Design review of a minibinder against competence protein J

The target is competence protein J (ComJ) from Bacillales, possibly a single domain of it: MDSTPVTQEVDMILSHHQLQVRSRDFNEDFCQWGDINVAQGVILHPGYITLDPLLEDTFGACVKLSLRDQFQEDGLAQRRLVVPFEVMERDRLEVLSVQKSFPIELPLENGNYALYFEIAVDKEVYCRLTFVATEERIQPKFLMNDDWGAIEDQLIVEGYR

The starting binder has 76 residues: RTELEVLVEEALETARENKEIVKEDEEAAEEIQIIIEELEEIEEEAEEPNPELEAIARLLLNSSVILLMQSQGVNQ

In silico complex, binder last:
């Protein structure tokens, strides 16, 4: 039975195609966009992930973070993907837009997680970021077909590509 | 001067070049113009070292590259 999840909501101004989740300091090498990164909407580095929230303009969105024993899909999601996320330094856990960072206050421990990212709409656009602890590093992939070109089970290419 | 001043000057030059490249795509050009204005605000504070503003300037520069690539048909 899944325990009660720990959650956190952050009202963010999402802009410039960059929503970041990291457990380490800023590193410009982890923020570079190649053709594949732009097409898939993801830059994936250990403990440092950049996600394109897929809207063209600056917008306010609720970003809903949770730590769960098991992932629970949002039935309103229009994009869903999973990536490995390493918590390297707990004190540096942040979710960021380009201009503002917020500490992740979930009780994550150093170690491996699956990080599920969903873009959903219920009157307004919102994002969900769900952390599930894993024993091993998981394989990054899309979890549904969507209107931006993702195909369910398609692998997400790691690194600057 | 500071590393921030150097970065912002280079970012502004690149963003302005990217705006000219996409000038026929009104939406992309308008978004890059916003990036330029945000970089100009950072430039006003660049006389003092500021690692947080350096990070912001780098991400703004990268956003102009994203917009260029999307305008040139890389997206999808």
């Amino acid at each position: 039975m899944d325990s009660t999840p720990v959650t956190q909501e952050v009202d963010m101004i999402l802009s410039h195609h960059q929503l970041q989740v990291r457990s380490r300091d800023f590193n410009e090498d982890f923020c570079q966009w190649g053709d594949i990164n732009v097409a898939q909407g993801v830059i994936l580095h250990p403990g440092y992930i950049t996600l394109d929230p897929l809207l063209e303009d600056t917008f306010g969105a609720c970003v809903k973070l949770s730590l769960r024993d098991q992932f629970q899909e949002d039935g309103l999601a229009q994009r869903r993907l999973v990536v490995p996320f390493e918590v390297m330094e707990r004190d540096r856990l942040e979710v960021l837009s380009v201009q503002k960072s917020f500490p992740i206050e979930l009780p994550l421990e150093n170690g491996n997680y699956a990080l599920y990212f969903e873009i959903a709409v219920d009157k307004e656009v919102y994002c969900r970021l769900t952390f599930v602890a894993t024993e091993e590093r998981i394989q990054p992939k899309f979890l549904m077909n969507d209107d931006w070109g993702a195909i369910e089970d398609q692998l997400i290419v790691e690194g600057y590509r | 001067r500071t590393e921030l001043e150097v970065l912002v000057e280079e970012a502004l030059e690149t963003a302005r070049e990217n705006k000219e490249i996409v000038k026929e795509d009104e939406e992309a050009a308008e978004e890059i113009q916003i990036i330029i204005e945000e970089l100009e605000e950072i430039e006003e504070e660049a006389e003092e070292p500021n690692p947080e503003l350096e990070a912001i300037a780098r991400l703004l520069l990268n956003s102009s590259v994203i917009l260029l690539m999307q305008s040139q048909g890389v997206n999808q």

The site consists mostly of target loops. The binder's third helix runs from target Phe26 and Glu28, across Gln18, Cys31 and Val98, to Trp33 and Val38. Its second helix meets target His16 and Gln99 and passes near the acidic Glu56 and Asp57.

Nothing here is measured in a lab: every structure and effect is computed. All mutations are in the binder, and each mutant is compared with the baseline, the best design up to that point.

Glutamate 38 to leucine, glutamine 70 to asparagine and valine 74 to histidine together give much weaker predicted binding than the baseline. Originally, Glu38 hydrogen bonds to target His16 and Gln99, Gln70 only grazes the surface, and Val74 rests on target Asp35 and Val38. The mutant cannot be placed reliably, and the damage cannot be assigned to any one mutation.

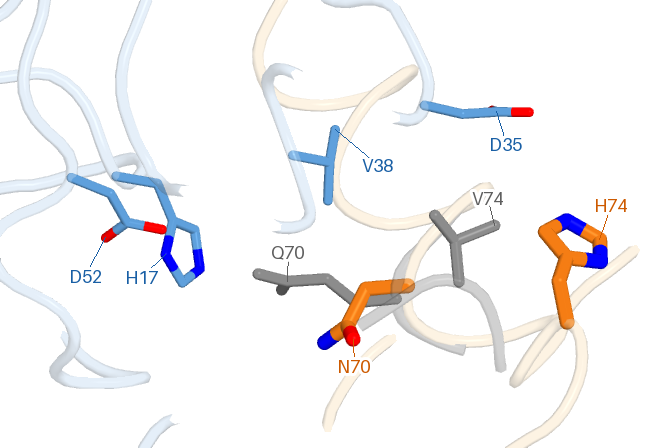
Valine 74 to histidine and glutamine 70 to asparagine are overlaid on the baseline pose, with old side chains gray, new ones orange, and target His17, Asp35, Val38 and Asp52 blue. Here and below, any dashes link polar atoms that lie close in one sampled model; some don't hold up in repeat predictions, and the text doesn't count them.

Serine 63 to leucine is predicted to make a far worse binder. Ser63 sits against target His16 and hydrogen bonds to it. The mutant has no dependable pose, but leucine lacks the hydroxyl and may be too large for this spot.

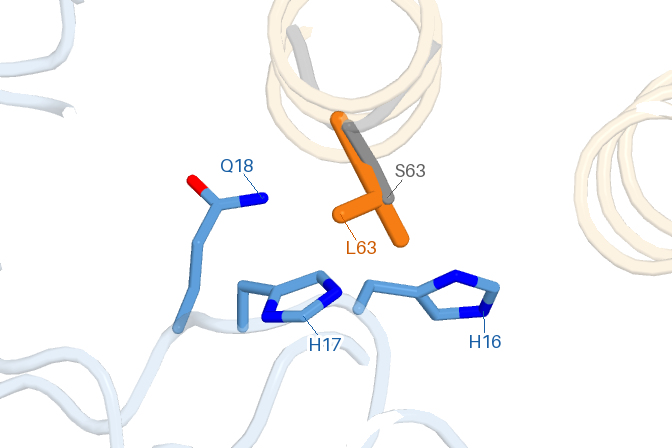
Serine 63 to leucine is overlaid on the baseline pose beside target His16, His17 and Gln18.

With asparagine 62 to arginine, the modelled complex seems much more loosely bound. Asn62 hydrogen bonds to the backbone of target Cys31. Where arginine would go is unresolved, though its long, charged side chain plausibly fits poorly so near the target's main chain.

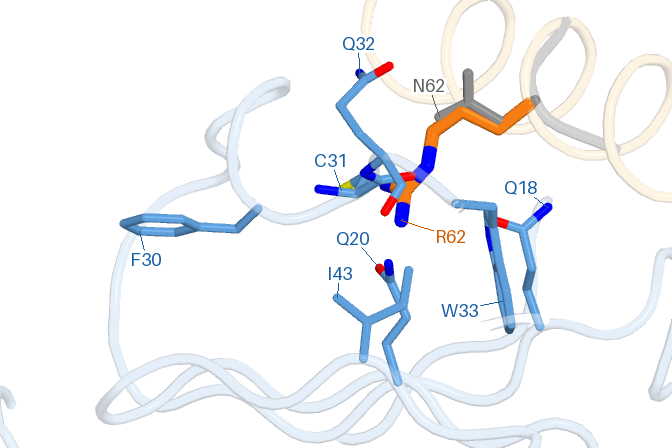
Asparagine 62 to arginine is drawn on the baseline pose near target Gln18, Cys31, Gln32 and Trp33.

For alanine 55 to leucine, the computed effect on binding is strongly unfavorable. The methyl group of Ala55 lies against target Phe26, and no convincing complex emerges with leucine. Its branched, nonpolar end may be a poor match for the space beside that ring.

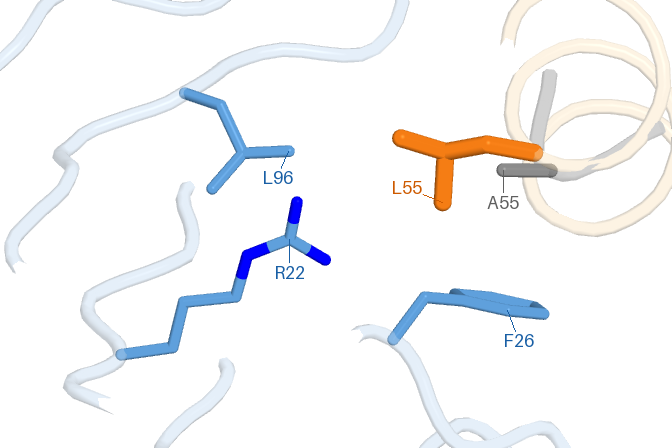
Alanine 55 to leucine is shown with target Arg22, Phe26 and Leu96.

Glutamine 70 to phenylalanine weakens predicted binding relative to the baseline. Gln70 just brushes target His17, Val38 and Asp52. Phe70 settles against that valine, and binder Asn62 picks up contact with target Trp33. The added packing does not explain the decline, although a nonpolar ring may be unwelcome near the aspartate.

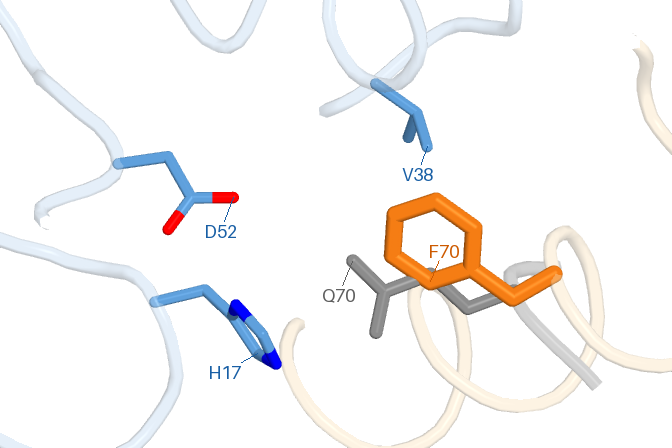
Glutamine 70 to phenylalanine is shown with target His17, Val38 and Asp52.

Glutamate 38 to methionine is expected to give a much poorer binder. Methionine has similar reach but no carboxylate to hydrogen bond with target His16 and Gln99, and the mutant's placement becomes uncertain. This single mutation suggests that the polar end of Glu38 matters.

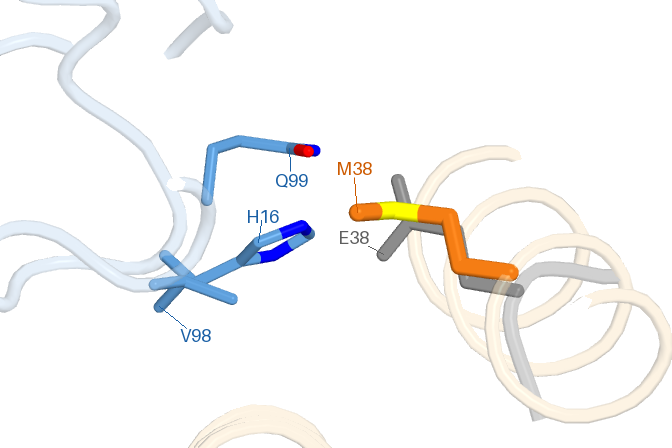
Glutamate 38 to methionine appears beside target His16, Val98 and Gln99.

With serine 63 to tyrosine and glutamine 76 to isoleucine, the predicted complex looks far looser. No trustworthy pose remains. Gln76 has no stable target contact to lose, so suspicion falls on the large ring replacing serine against target His16. That agrees with the leucine result at position 63, though the two mutations here are not separated.

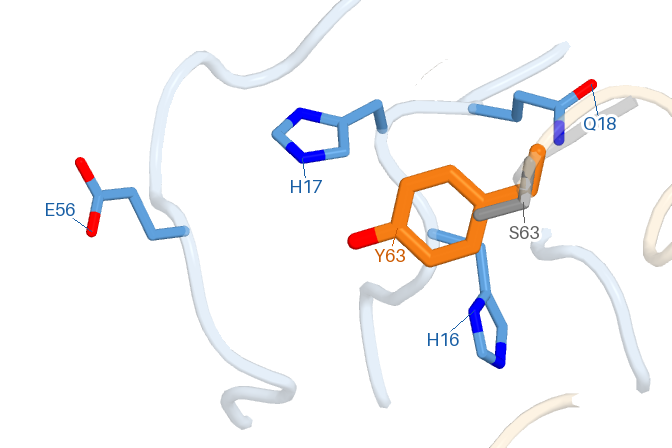
Serine 63 to tyrosine is overlaid on the baseline pose near target His16, His17, Gln18 and Glu56.

For isoleucine 66 to asparagine, the binding prediction is sharply unfavorable. Ile66 nestles against target His17, Gln18 and Trp33. The mutant's contacts cannot be read reliably, but a polar amide is probably a poor substitute for hydrocarbon beside these rings.

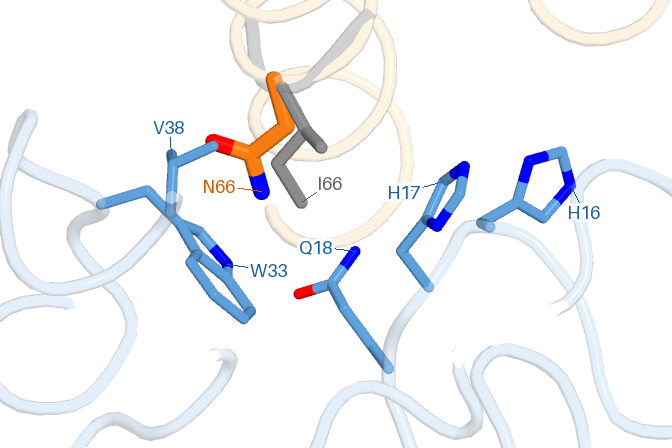
Isoleucine 66 to asparagine is drawn on the baseline pose with target His17, Gln18 and Trp33.

Leucine 59 to phenylalanine plus isoleucine 66 to valine leaves predicted binding far weaker than the baseline. Leu59 lies among target Gln18, Gln20, Phe26, Cys31 and Val98. A ring could crowd that space, while valine could fall short of target Trp33. Without a credible pose, either or both may be responsible.

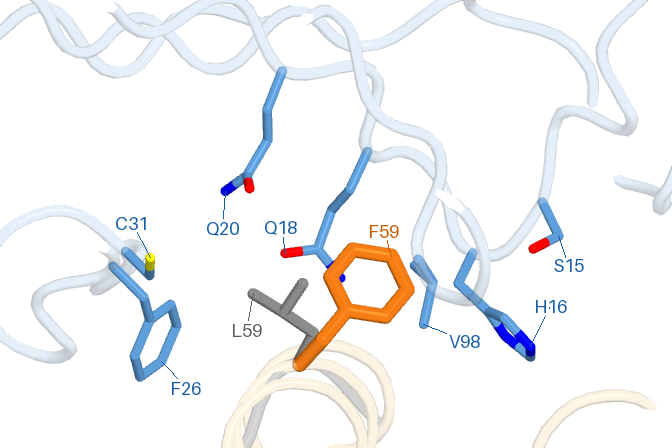
Leucine 59 to phenylalanine is overlaid on the baseline pose among target Gln18, Gln20, Phe26, Cys31 and Val98.

Glutamate 38 to serine with glutamine 76 to valine is modelled as a much worse binder. Its position on the target is unclear. Serine is polar but probably too short to reach target His16 and Gln99 as Glu38 does, although a contribution from the terminal valine cannot be excluded.

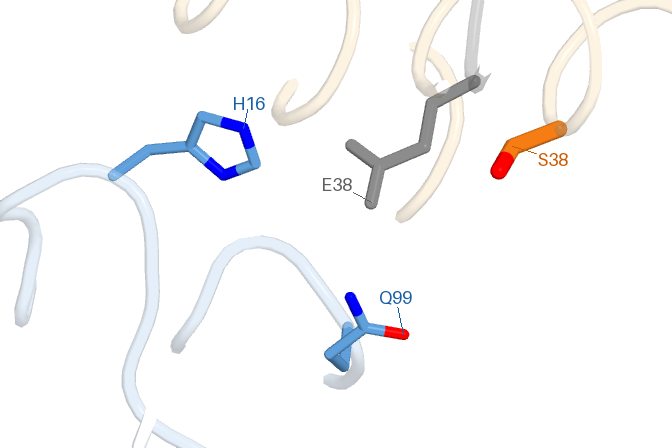
Glutamate 38 to serine is shown with target His16 and Gln99.

With asparagine 62 to glutamine, the modelled complex seems much more tightly bound. The hydrogen bond to the backbone of target Cys31 gives way to bonds with target Gln32 and the Trp33 backbone, and Gln62 lies along all these residues. An extra methylene apparently lets the same amide engage more of the loop, without arginine's bulk or charge. This mutant becomes the baseline.

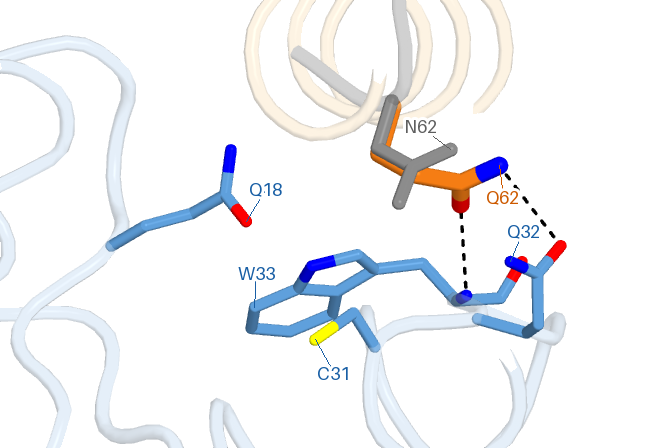
Asparagine 62 to glutamine appears beside target Gln18, Cys31, Gln32 and Trp33.

For glutamine 62 to methionine and isoleucine 66 to tryptophan, the computed effect on binding is unfavorable. Met62 still touches target Gln32 and Trp33 but forms no hydrogen bonds, and Trp66 trades target Gln18 for Val38. Elsewhere, binder Met69 gains contact with target Trp33, binder Ile35 leaves target His16, and binder Glu38 loses its bond to target Gln99. Both lost polar contacts and a shift around the larger ring could contribute.

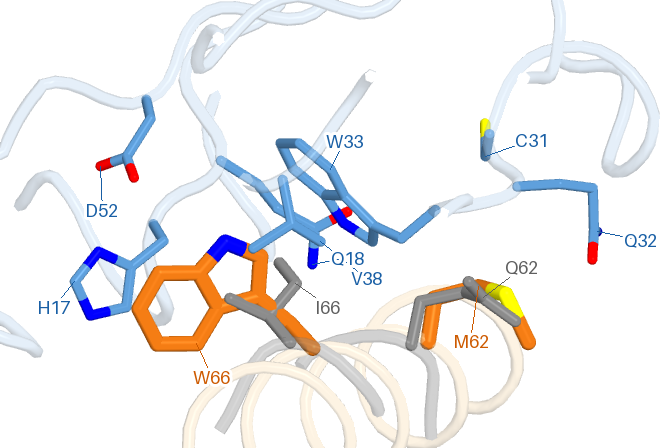
Isoleucine 66 to tryptophan and glutamine 62 to methionine are shown with target His17, Gln18, Gln32, Trp33 and Val38.

Alanine 55 to glutamine with arginine 58 to histidine gives stronger predicted binding than the baseline. Gln55 keeps the contact with target Phe26 and adds a hydrogen bond to target Arg22, which leucine's side chain could not offer. His58 stays against target Phe26 and Glu28 but lacks arginine's salt bridge to the latter, and binder Leu59 loses touch with target Phe26. The new bond may outweigh these losses, but neither mutation is tested alone. Both carry forward.

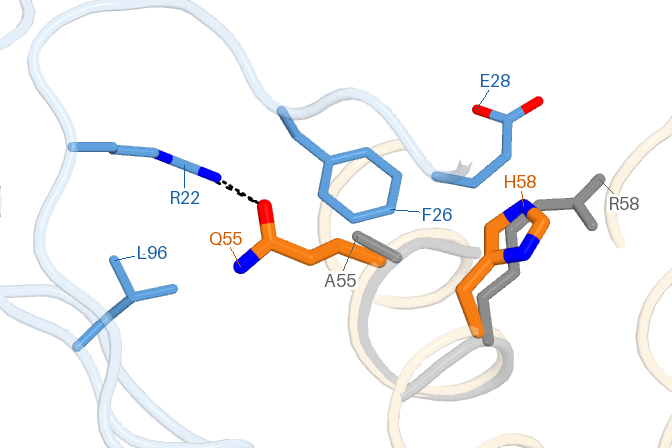
Arginine 58 to histidine and alanine 55 to glutamine appear with target Arg22, Phe26, Glu28 and Leu96.

Glutamine 62 to leucine with glutamine 70 to tyrosine is expected to make a worse binder. Leu62 touches target Cys31 and Gln32 but gives up glutamine's hydrogen bonds and its contact with target Trp33. Tyr70 meets target His17 and Val38 and hydrogen bonds to Asp52. Binder Ser63 switches its bond from target His16 to Gln18, and binder Leu60 also leaves that histidine. Binder Gln55 gains a bond to target Ser101, and binder Leu59 regains target Phe26. These gains apparently cannot offset the losses at position 62 and around target His16.

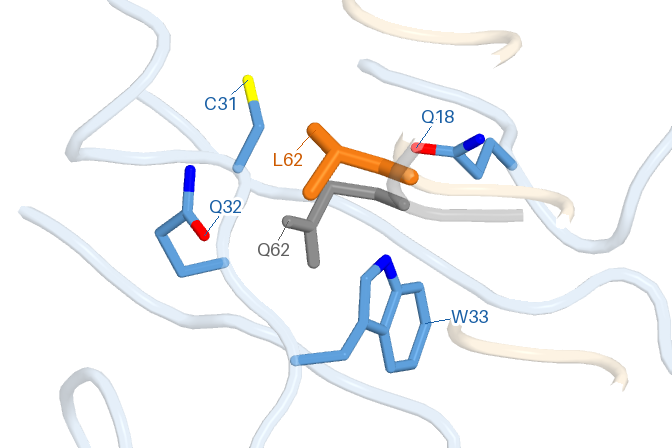
Glutamine 62 to leucine is shown with target Gln18, Cys31, Gln32 and Trp33.

With glutamate 31 to arginine, proline 49 to aspartate and methionine 69 to lysine, the predicted complex seems more tightly bound. Glu31 sits near the like charge of target Asp57, whereas Arg31 forms a salt bridge with it and leans on target Glu56. Lys69 keeps methionine's contacts with target Gly34 and Val38 and turns simple packing against Asp35 into a salt bridge. Position 49 has no persistent target contact in either form. Better charge pairing is the likely reason, though individual shares are unknown. All three mutations are kept.

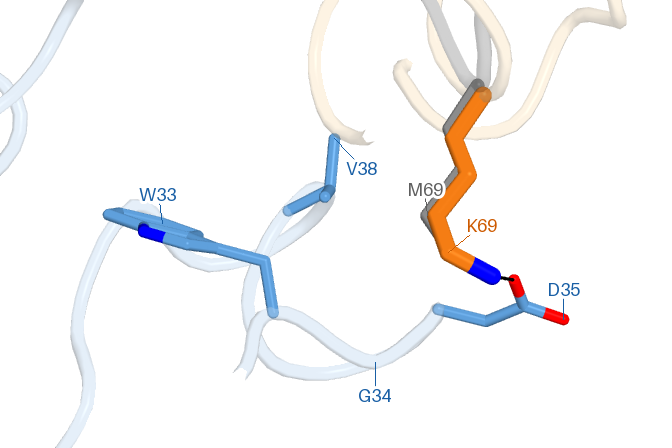
Methionine 69 to lysine appears beside target Trp33, Gly34, Asp35 and Val38.

For glutamine 55 to threonine, isoleucine 56 to lysine and leucine 59 to isoleucine, the binding prediction is unfavorable. Thr55 retains target Phe26 but loses the bond to Arg22. Lys56 keeps target Val98 but not Gln99. Ile59 preserves the contacts with target Gln18 and Val98 but no longer reaches Cys31. Each position gives something up, so none can be singled out.

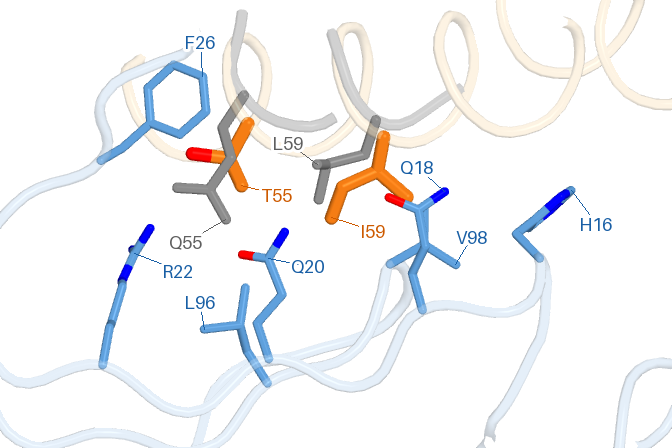
Leucine 59 to isoleucine and glutamine 55 to threonine are shown with target Gln18, Arg22, Phe26 and Val98.

The best design overall carries Arg31, Asp49, Gln55, His58, Gln62 and Lys69. Its interface is modelled with confidence, and it is predicted to bind far better than the start: RTELEVLVEEALETARENKEIVKEDEEAAERIQIIIEELEEIEEEAEEDNPELEQIAHLLLQSSVILLKQSQGVNQ

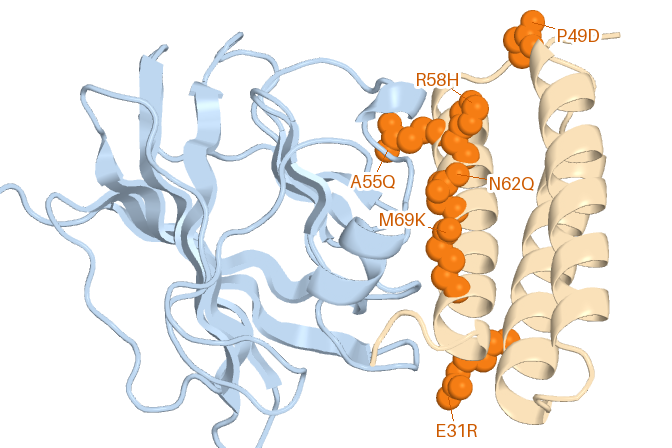
The final complex shows the target in pale blue and the binder in pale orange, with side chains that differ from the start as orange spheres.

Against ComJ, the predictions favor a helix that combines aliphatic packing with polar groups of suitable reach. Binder Ile56, Leu59 and Leu60 gather around target Val98, and binder Ile66 covers target His17, Gln18 and Trp33. The clearest single preference is glutamine at position 62, bonding to the target's Gln32 and Trp33 backbone. Target His16 appears best served by a small hydroxyl at binder position 63 and glutamate at 38. Evidence from combined mutations also supports glutamine at 55, facing target Arg22, alongside histidine at 58, and positive charges at 31 and 69, facing target Asp57 and Asp35.

The predictions argue against bulk at binder position 63, loss of the carboxylate at 38, leucine at 55, arginine at 62, asparagine at 66 and phenylalanine at 70. Nonpolar replacements at 62 and substitutes for Leu59 also look best avoided, although those appear only alongside other mutations.